Interviewer: The target is a cupin domain-containing protein from Alphaproteobacteria: MVVASRSGAKLNMNIAALKEKLAADGFREIDVLEWEADRFNETHSHPYTARAYILSGTLTVDCGTEATTCGKGDEFTLEPNIPHTERAGPEGVKFVFGIKR

The starting binder is a nanobody, numbered sequentially along its chain: QVQLVESGGGLVQAGGSLRLSCAASRRNIYRYAIAWFRQAPGKEREFVAKIEWIPEITTYGDSVKGRFTISRDNAEYLVYLQMDSLKPEDTAVYYCAALRSKKNTTDESEFEYWGQGTQVTVSS

Folding the sequences together gives this model.
């Protein structure tokens, strides 16, 4: 299921620390991604767990019955094989990303 | 920067199949969408197919939908174009191109890196 969460504590938005946190949690193919304003990714699924930490802008992930919008400081996690769409907000989105296969 | 090298082109009879490969030079390939374009003599370059690394989605041009399949091998940093049911009008130089993942477009003017191309010739 889509899990979008905001930590009760203020997230450290240091990119190196976020990459280390992803690696420690078993994620791979870690990097910083940036999508332009209003970028829309059509319905798809993937066989891996995806996790992202939003650095700026917003990202909306819609799983059909529920949509979650994450902004700066939010963590987003999506379990494998969940059909979904993605849309970057009006200011785009920048995030640290990793996958766990 | 990304370096792209195409392979697998050649001569094939109509109705046949051919598999093109695009090799990317860098491990950060997941920042890029990889697409195939083609250009026949005297014609404009035409979008054929595109695959995103992250997210993993595919897009096809209308003229090849149902006949061509784009896929990728993450471990090998390779993108393939499987071309089935080939027709003489598929004859063209096929180019592999890369688009930074910021945009989701098939407009060739937005693609930043291009390979040298590989010739596909389909005889009747």
């Amino acid at each position: 299921m889509v899990v979008a969460s905001r930590s009760g504590a203020k997230l450290n938005m240091n990119i190196a620390a976020l990459k280390e946190k992803l690696a420690a949690d078993g994620f791979r193919e870690i990097d910083v991604l940036e999508w332009e304003a209003d970028r829309f990714n059509e319905t798809h699924s993937h066989p891996y767990t995806a996790r992202a930490y939003i650095l700026s802008g917003t990202l909306t992930v819609d799983c059909g019955t529920e949509a979650t919008t994450c902004g700066k400081g939010d963590e987003f996690t999506l379990e494998p094989n969940i059909p979904h769409t993605e849309r970057a907000g009006p200011e785009g989105v920048k995030f640290v990303f990793g996958i766990k296969r | 920067q990304v370096q792209l090298v195409e392979s697998g082109g050649g001569l094939v009879q109509a109705g046949g199949s051919l598999r093109l490969s695009c090799a990317a030079s860098r491990r950060n390939i997941y920042r890029y969408a990889i697409a195939w374009f083609r250009q026949a003599p005297g014609k404009e370059r035409e979008f054929v197919a595109k695959i995103e690394w992250i997210p993993e989605i595919t897009t096809y041009g209308d003229s090849v939908k149902g006949r061509f399949t784009i896929s990728r091998d993450n471990a090998e940093y390779l993108v393939y174009l499987q071309m089935d049911s080939l027709k003489p009008e598929d004859t063209a130089v096929y180019y592999c191109a890369a688009l930074r993942s910021k945009k989701n477009t098939t407009d060739e003017s937005e693609f930043e890196y291009w390979g040298q191309g590989t010739q596909v010739t389909v005889s009747s």

Designer: Every structure and change in binding here is a computational prediction rather than an experimental observation.

Interviewer: What does Arg31Met/Pro55Gly do to the nanobody?

Designer: Arg31, in CDR1, forms a salt bridge with target Asp31, while Pro55, in CDR2, rests against target Trp35 and His44. The variant ranks worse and has no reliable pose. Losing a charge pair or loosening the loop with glycine could each be responsible.

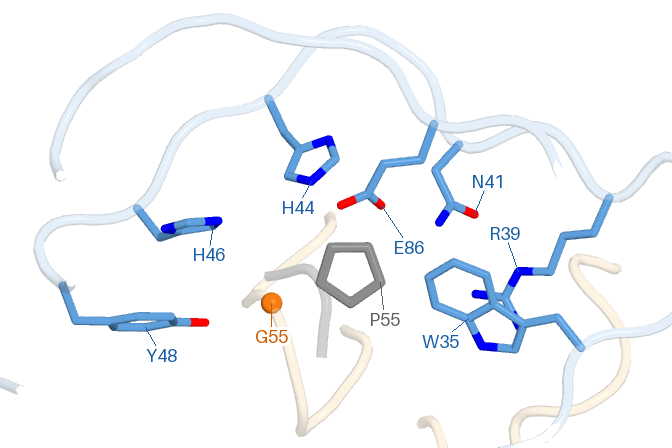
Pro55Gly near target Trp35 and His44, with the old side chain gray, the new one orange and target residues blue. Dashes in these pictures mark polar contacts in a single prediction; the text counts only contacts that most of the models share.

Interviewer: And Ile57Asp/Lys102Tyr?

Designer: Ile57 touches target Asn41 and His44. Lys102, in CDR3, lies along target Glu34 and Trp35, pairing its charge with Glu34 and its backbone with Glu36. This variant is predicted to bind far worse. It cannot be placed confidently, and either mutation might be the cause.

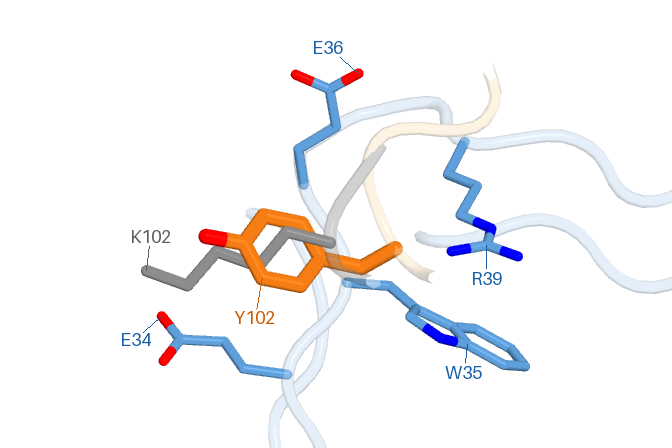
Lys102Tyr, overlaid on the earlier pose, beside target Glu34, Trp35 and Glu36.

Interviewer: What about Pro55Ile/Lys103Ser?

Designer: Pro55 contacts target Trp35 and His44; Lys103 touches target Glu36 and hydrogen-bonds through its backbone to target Arg39. The ranking is essentially unchanged, so the starting sequence remains the working design. Ile55 reaches target Trp35 and Phe97 and makes a backbone hydrogen bond to Tyr48, and salt bridges appear elsewhere. But Ser103 loses the Arg39 bond and binder Tyr30 loses one to target Asp31, so gains and losses may cancel.

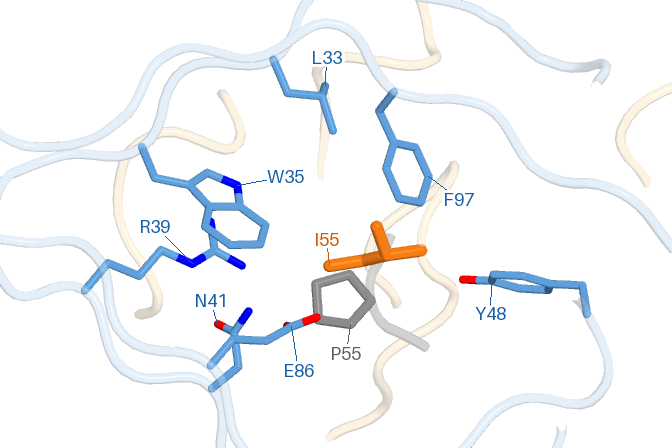
Pro55Ile among target Trp35, Tyr48 and Phe97.

Interviewer: How does Tyr30Arg/Glu52Ala/Lys103Phe fare?

Designer: Tyr30 hydrogen-bonds to target Asp31 and the Ile30 backbone, Glu52 forms a salt bridge with target Arg39, and Lys103 contacts target Glu36 and Arg39. The modelled interaction gets much weaker, with no dependable pose. Alanine cannot pair with Arg39, which is one possible cause among three changes.

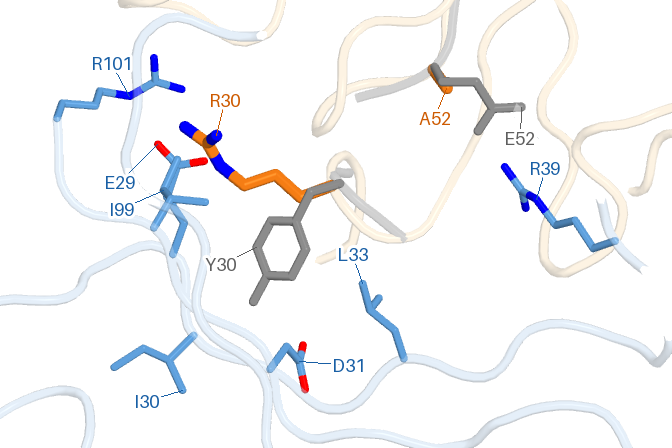
Tyr30Arg/Glu52Ala, overlaid on the earlier pose, near target Ile30, Asp31 and Arg39.

Interviewer: And Glu56Ser/Ser101Gln/Asn104Tyr?

Designer: Glu56 only grazes target His44, Ser45 and Tyr48. Ser101 bonds through its backbone to target Arg39, while Asn104 leans on Arg39 and bonds to the target's Phe40 backbone. The variant ranks worse. Its placement is uncertain, so contacts offer no explanation.

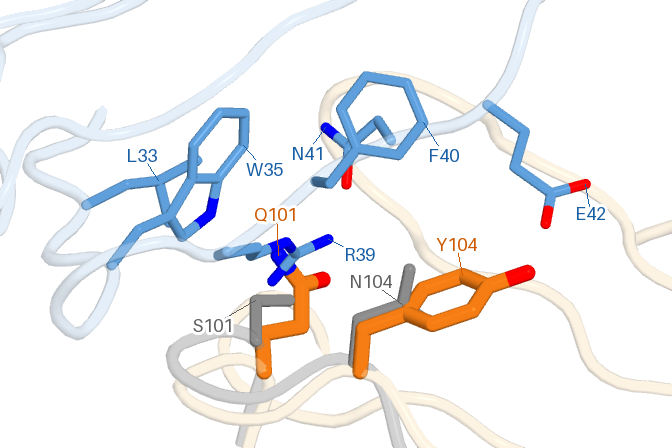
Asn104Tyr/Ser101Gln near target Arg39 and Phe40.

Interviewer: What happens with Lys102Tyr/Asn104His?

Designer: Lys102 holds the salt bridge to target Glu34, and Asn104 the bond to target Phe40. The pair is predicted to bind far better and becomes the working design. Both those links go, but Tyr102 spreads across target Glu34, Trp35 and Glu36, keeping the backbone pairing. His104 stays against target Arg39, and Lys103 gains a salt bridge to Glu36. A broad aromatic ring may suit this stretch, though the two mutations share the credit. The result also casts suspicion on Ile57Asp, tyrosine's earlier partner.

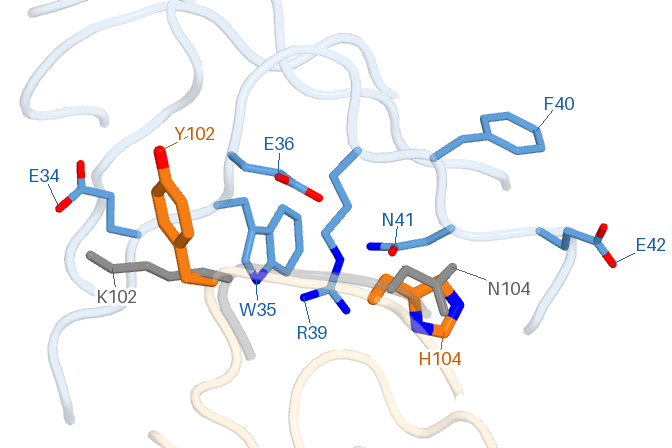
Lys102Tyr/Asn104His beside target Glu34, Trp35, Glu36 and Arg39.

Interviewer: From there, what does Pro55Arg/Ser101Ile do?

Designer: Pro55 now touches target Trp35, Asn41 and His44, and Ser101 has its backbone bond to target Arg39. The modelled interaction gets stronger, and both mutations carry forward. Arg55 lies against target Trp35 and Phe97, bonds through its backbone to Tyr48 and forms a salt bridge with Glu86, despite the positive Arg39 nearby. Ile101 keeps its backbone bond and adds target Leu33. Binder Glu56 pairs with target Arg101, and framework Arg72 with target Glu29. Much of this also appeared with Ile55 without a net gain, so the Glu86 bridge or the Leu33 contact may make the difference.

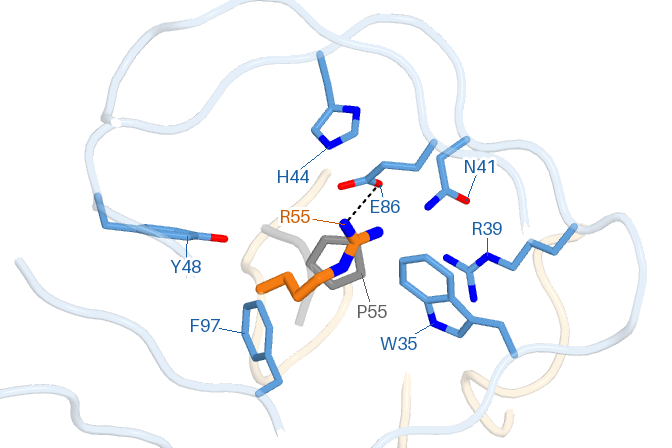
Pro55Arg, with the old binder overlaid on the new pose, among target Trp35, Tyr48, Glu86 and Phe97.

Interviewer: What about Tyr30Arg/Arg100Asn/Ile101Glu?

Designer: Tyr30 now rests on target Glu29 and Asp31, Arg100 has no lasting contact, and Ile101 touches target Leu33 and Arg39. The variant ranks better, making it the working design. Arg30 forms a salt bridge with Asp31, a plausible benefit on this acidic patch, though no mutation is isolated. Asn100 makes no steady contact either. Glu101 keeps the backbone bond but gives up Leu33, which Arg55 now touches, so isoleucine seems dispensable there.

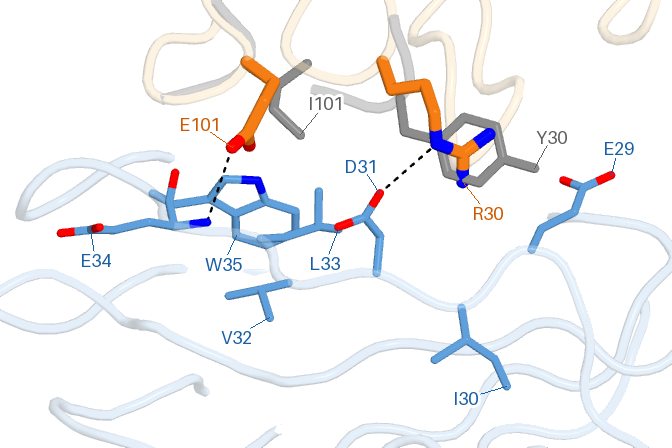
Ile101Glu/Tyr30Arg near target Glu29, Asp31 and Leu33.

Interviewer: And Glu56Met/Lys103Asn?

Designer: Glu56 pairs with target Arg101, though close to the negative Glu29. Lys103 pairs with target Glu36 and keeps its backbone bond to Arg39. Predicted binding is far worse, and no trustworthy pose emerges. Neutral side chains cannot maintain either salt bridge, which may explain it.

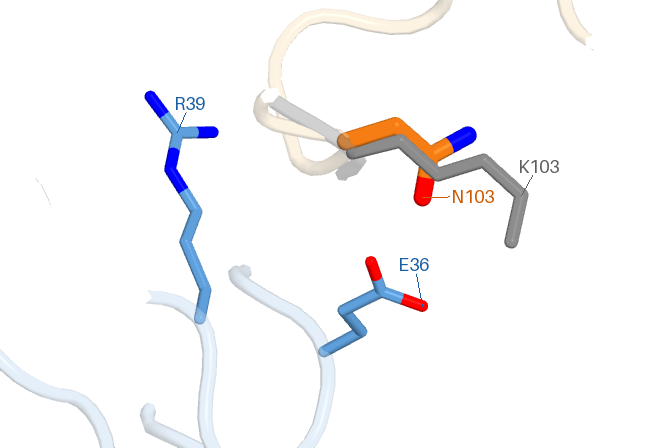
Lys103Asn, overlaid on the earlier pose, beside target Glu36 and Arg39.

Interviewer: How does Arg31Lys/Arg55Ile come out?

Designer: Arg31 now just brushes target Asp31 and Val32, whereas Arg55 contacts target Leu33, Trp35, Phe97, Tyr48 and Glu86. The variant ranks far worse. Lys31 gains a salt bridge to Asp31 and a bond to the Val32 backbone. Ile55 keeps Trp35, Phe97 and Tyr48 but loses Leu33 and Glu86, and Lys103 loses its bond to target Arg39. I infer that hydrophobic contact alone does not replace arginine's reach and charge.

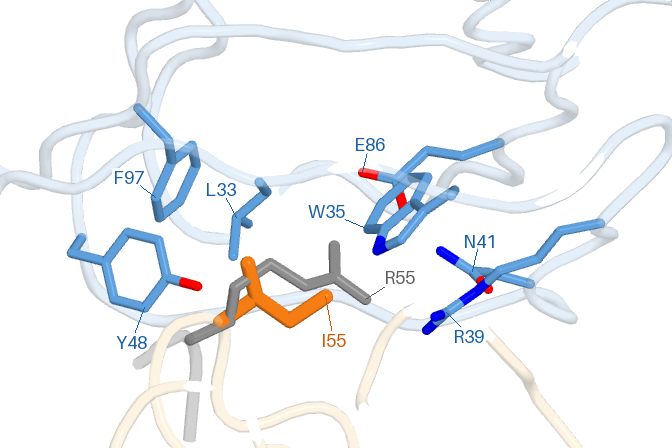
Arg55Ile among target Leu33, Trp35, Glu86 and Phe97.

Interviewer: What about Arg31Asn/Arg55Lys/Lys103Val?

Designer: Arg31 is peripheral, while Arg55 and Lys103 bridge to target Glu86 and Glu36 respectively. The modelled interaction gets far weaker, without a credible pose. Lysine keeps the charge at 55 but lacks arginine's flat tip, and valine removes the charge at 103. Either could matter.

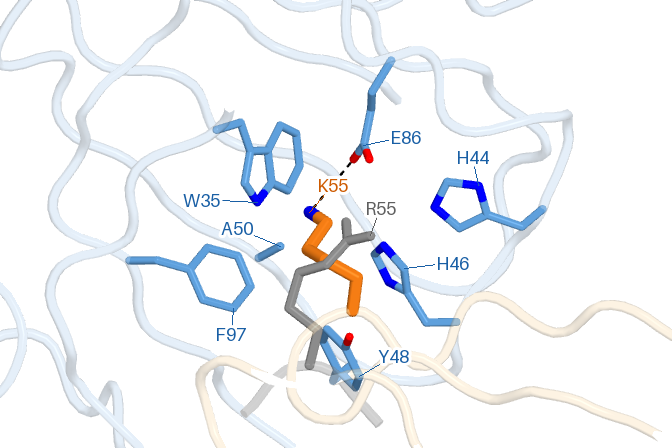
Arg55Lys near target Trp35, Glu86 and Phe97.

Interviewer: And Arg30Trp/Arg31Lys/Tyr102Asp?

Designer: Arg30 pairs with target Asp31, Arg31 skims that residue, and Tyr102 covers target Glu34 through Glu36. This combination is predicted to bind much worse, and its position is unresolved. Tryptophan forfeits a salt bridge, while aspartate would bring negative charge near two target glutamates, probably a poor match.

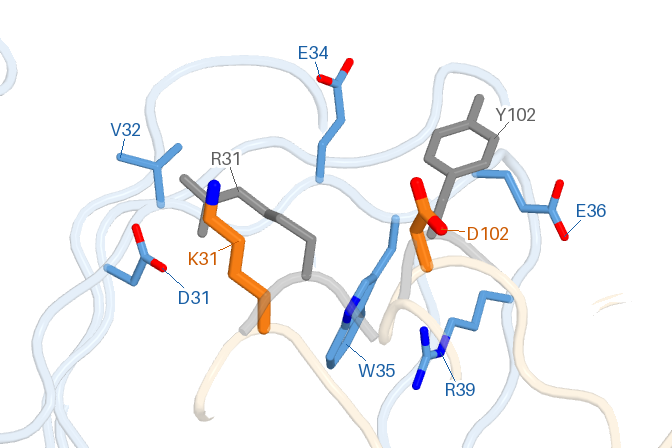
Tyr102Asp/Arg31Lys near target Asp31, Glu34 and Glu36.

Interviewer: What does Glu56Gln/Glu101Pro do?

Designer: Glu56 bridges to target Arg101, and binder Glu101 bonds through its backbone to target Arg39. The variant ranks far worse, with no firm pose. Glutamine removes the charge, and proline may distort a backbone that holds its bond with serine, isoleucine or glutamate.

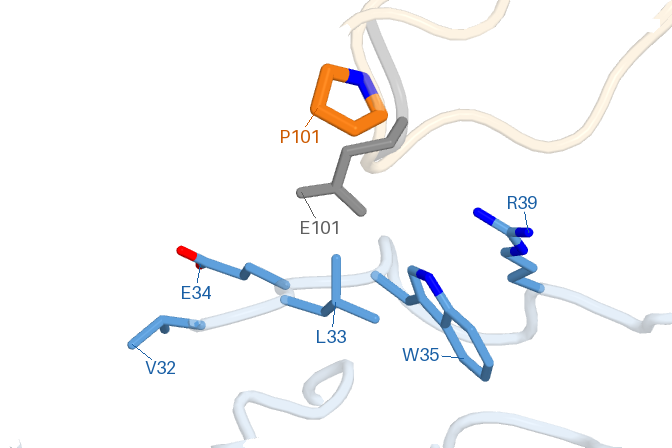
Glu101Pro, overlaid on the earlier pose, near target Leu33, Trp35 and Arg39.

Interviewer: How about Arg31Met/Glu56Tyr?

Designer: Arg31 hardly contacts target Asp31 and Val32, and Glu56 pairs with target Arg101. Again the modelled interaction gets much weaker, and the pose is unreliable. With so little contact at 31, losing the Glu56 bridge seems the likelier cause, but it isn't tested alone.

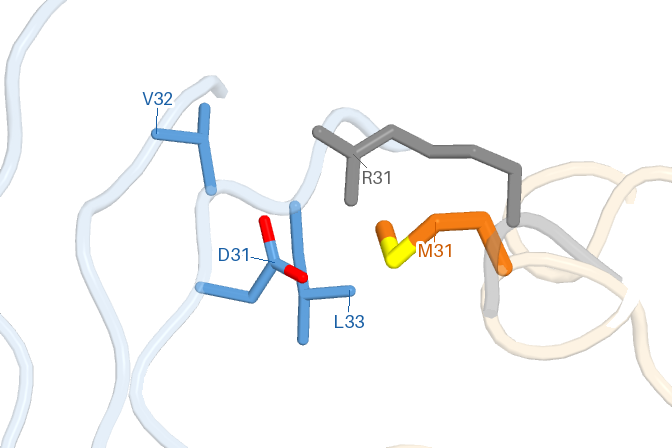
Arg31Met, overlaid on the earlier pose, beside target Asp31 and Val32.

Interviewer: And Arg55Pro/Tyr102Val?

Designer: Both original residues touch target Trp35, with Arg55 also reaching Phe97 and Glu86, and Tyr102 reaching Glu34 and Glu36. The variant is predicted to bind far worse and cannot be positioned with confidence. Two smaller side chains would probably cover less of that surface, and proline cannot pair with Glu86.

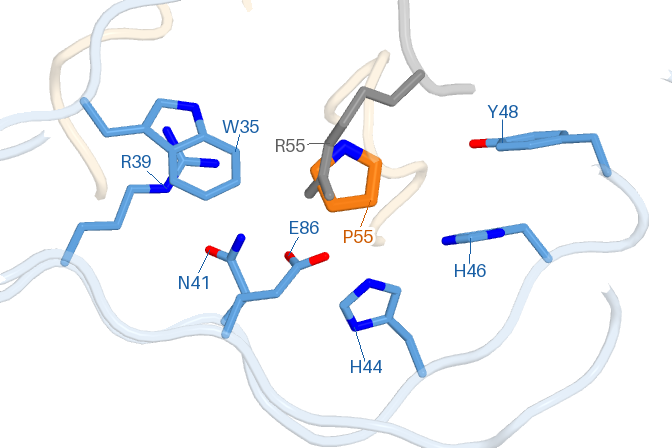
Arg55Pro near target Trp35, His44 and Glu86.

Interviewer: What happens with Arg31Ala/Arg55Glu?

Designer: Arg31 sits lightly by target Asp31 and Val32, and Arg55 pairs with target Glu86 beside Trp35 and Phe97. The variant ranks far worse, and the nanobody adopts a different pose. Glu55 now touches target Glu29 and Ile99 and bridges to target Arg101, while Ala31 bonds through its backbone to target Arg39. Repulsion from Glu86 may disfavor the previous arrangement.

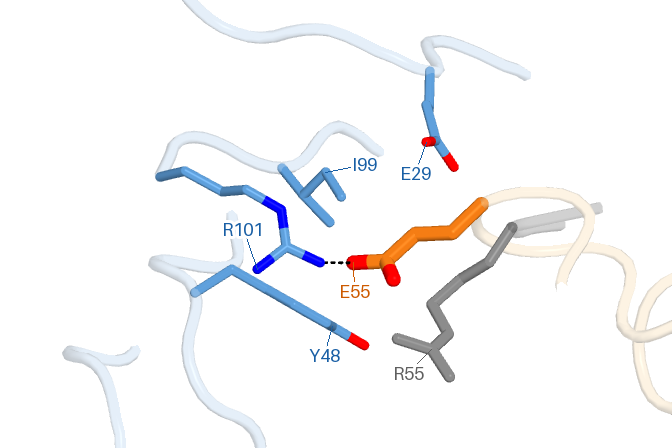
Arg55Glu, with the old binder overlaid on the new pose, near target Glu29, Ile99 and Arg101.

Interviewer: What about Tyr102Gln/Lys103Arg?

Designer: Tyr102 lies across target Glu34, Trp35 and Glu36, and Lys103 touches and bridges to Glu36. The modelled interaction gets far weaker. Both backbone bonds survive, to target Glu36 and Arg39, but the packing and salt bridge disappear. That suggests the side chains matter here, and that keeping a positive charge doesn't guarantee keeping its pairing.

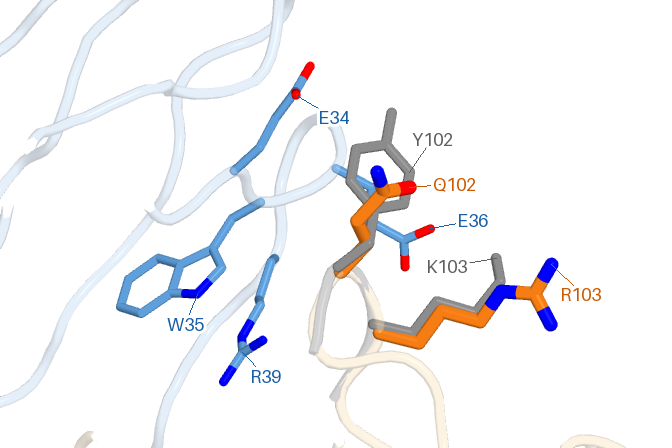
Tyr102Gln/Lys103Arg beside target Glu34, Trp35, Glu36 and Arg39.

Interviewer: And Arg55Asn/Ile57Val/Tyr102Arg?

Designer: Arg55 spans target Trp35, Phe97 and Glu86, Ile57 rests on target His44 and His46, and Tyr102 covers target Glu34 through Glu36. The variant ranks far worse, with no convincing pose. Shortening two side chains and removing a ring could reduce packing at all three sites.

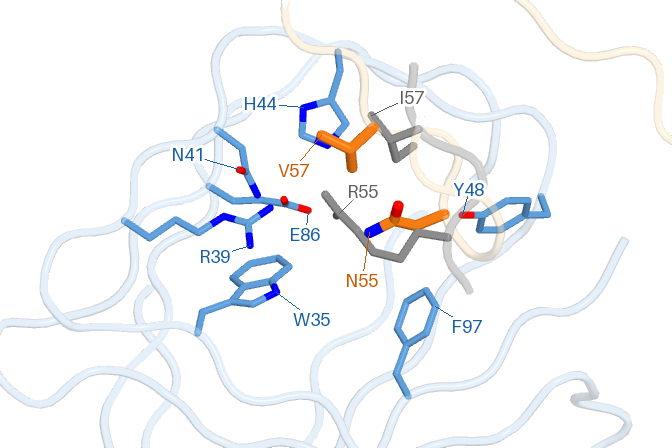
Arg55Asn/Ile57Val near target Trp35, His44, Glu86 and Phe97.

Interviewer: Which design comes out best overall?

Designer: The working design carrying Tyr30Arg/Pro55Arg/Arg100Asn/Ser101Glu/Lys102Tyr/Asn104His. It is predicted to bind far better than the start, with a confidently modelled interface.

Its sequence is: QVQLVESGGGLVQAGGSLRLSCAASRRNIRRYAIAWFRQAPGKEREFVAKIEWIREITTYGDSVKGRFTISRDNAEYLVYLQMDSLKPEDTAVYYCAALNEYKHTTDESEFEYWGQGTQVTVSS

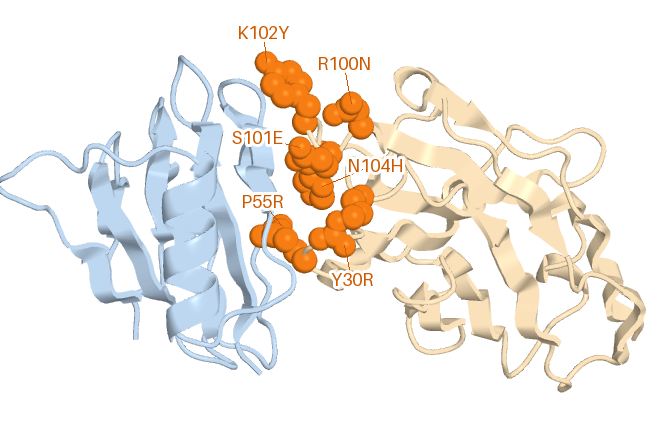
The final complex, with the target pale blue, the binder pale orange and side chains that differ from the start as orange spheres.

Interviewer: What does this target want from a binder?

Designer: The predictions favor broad packing around target Trp35, surrounded by matched charges. In CDR2, that means arginine at 55, long enough to lie against target Leu33, Trp35 and Phe97 while pairing with Glu86. Isoleucines at 54 and 57 add contact with target Phe97 and with His44 and His46, respectively. In CDR3, they favor tyrosine at 102 across target Glu34 through Glu36, lysine at 103 for Glu36, and histidine at 104, which meets target Arg39 and hydrogen-bonds to Glu42. Position 101 accepts varied side chains while its backbone bonds to Arg39.

The other charge pairs to preserve are binder Arg30 with target Asp31, binder Glu52 with target Arg39, binder Glu56 with target Arg101, and binder Arg72 with target Glu29.

The predictions argue against acidic residues at 55, 57 or 102, proline at 101, replacing Arg55 or Tyr102, and neutralizing Glu52, Glu56 or Lys103 once their salt bridges are in place. Because every variant combines mutations, each single-position preference remains an inference.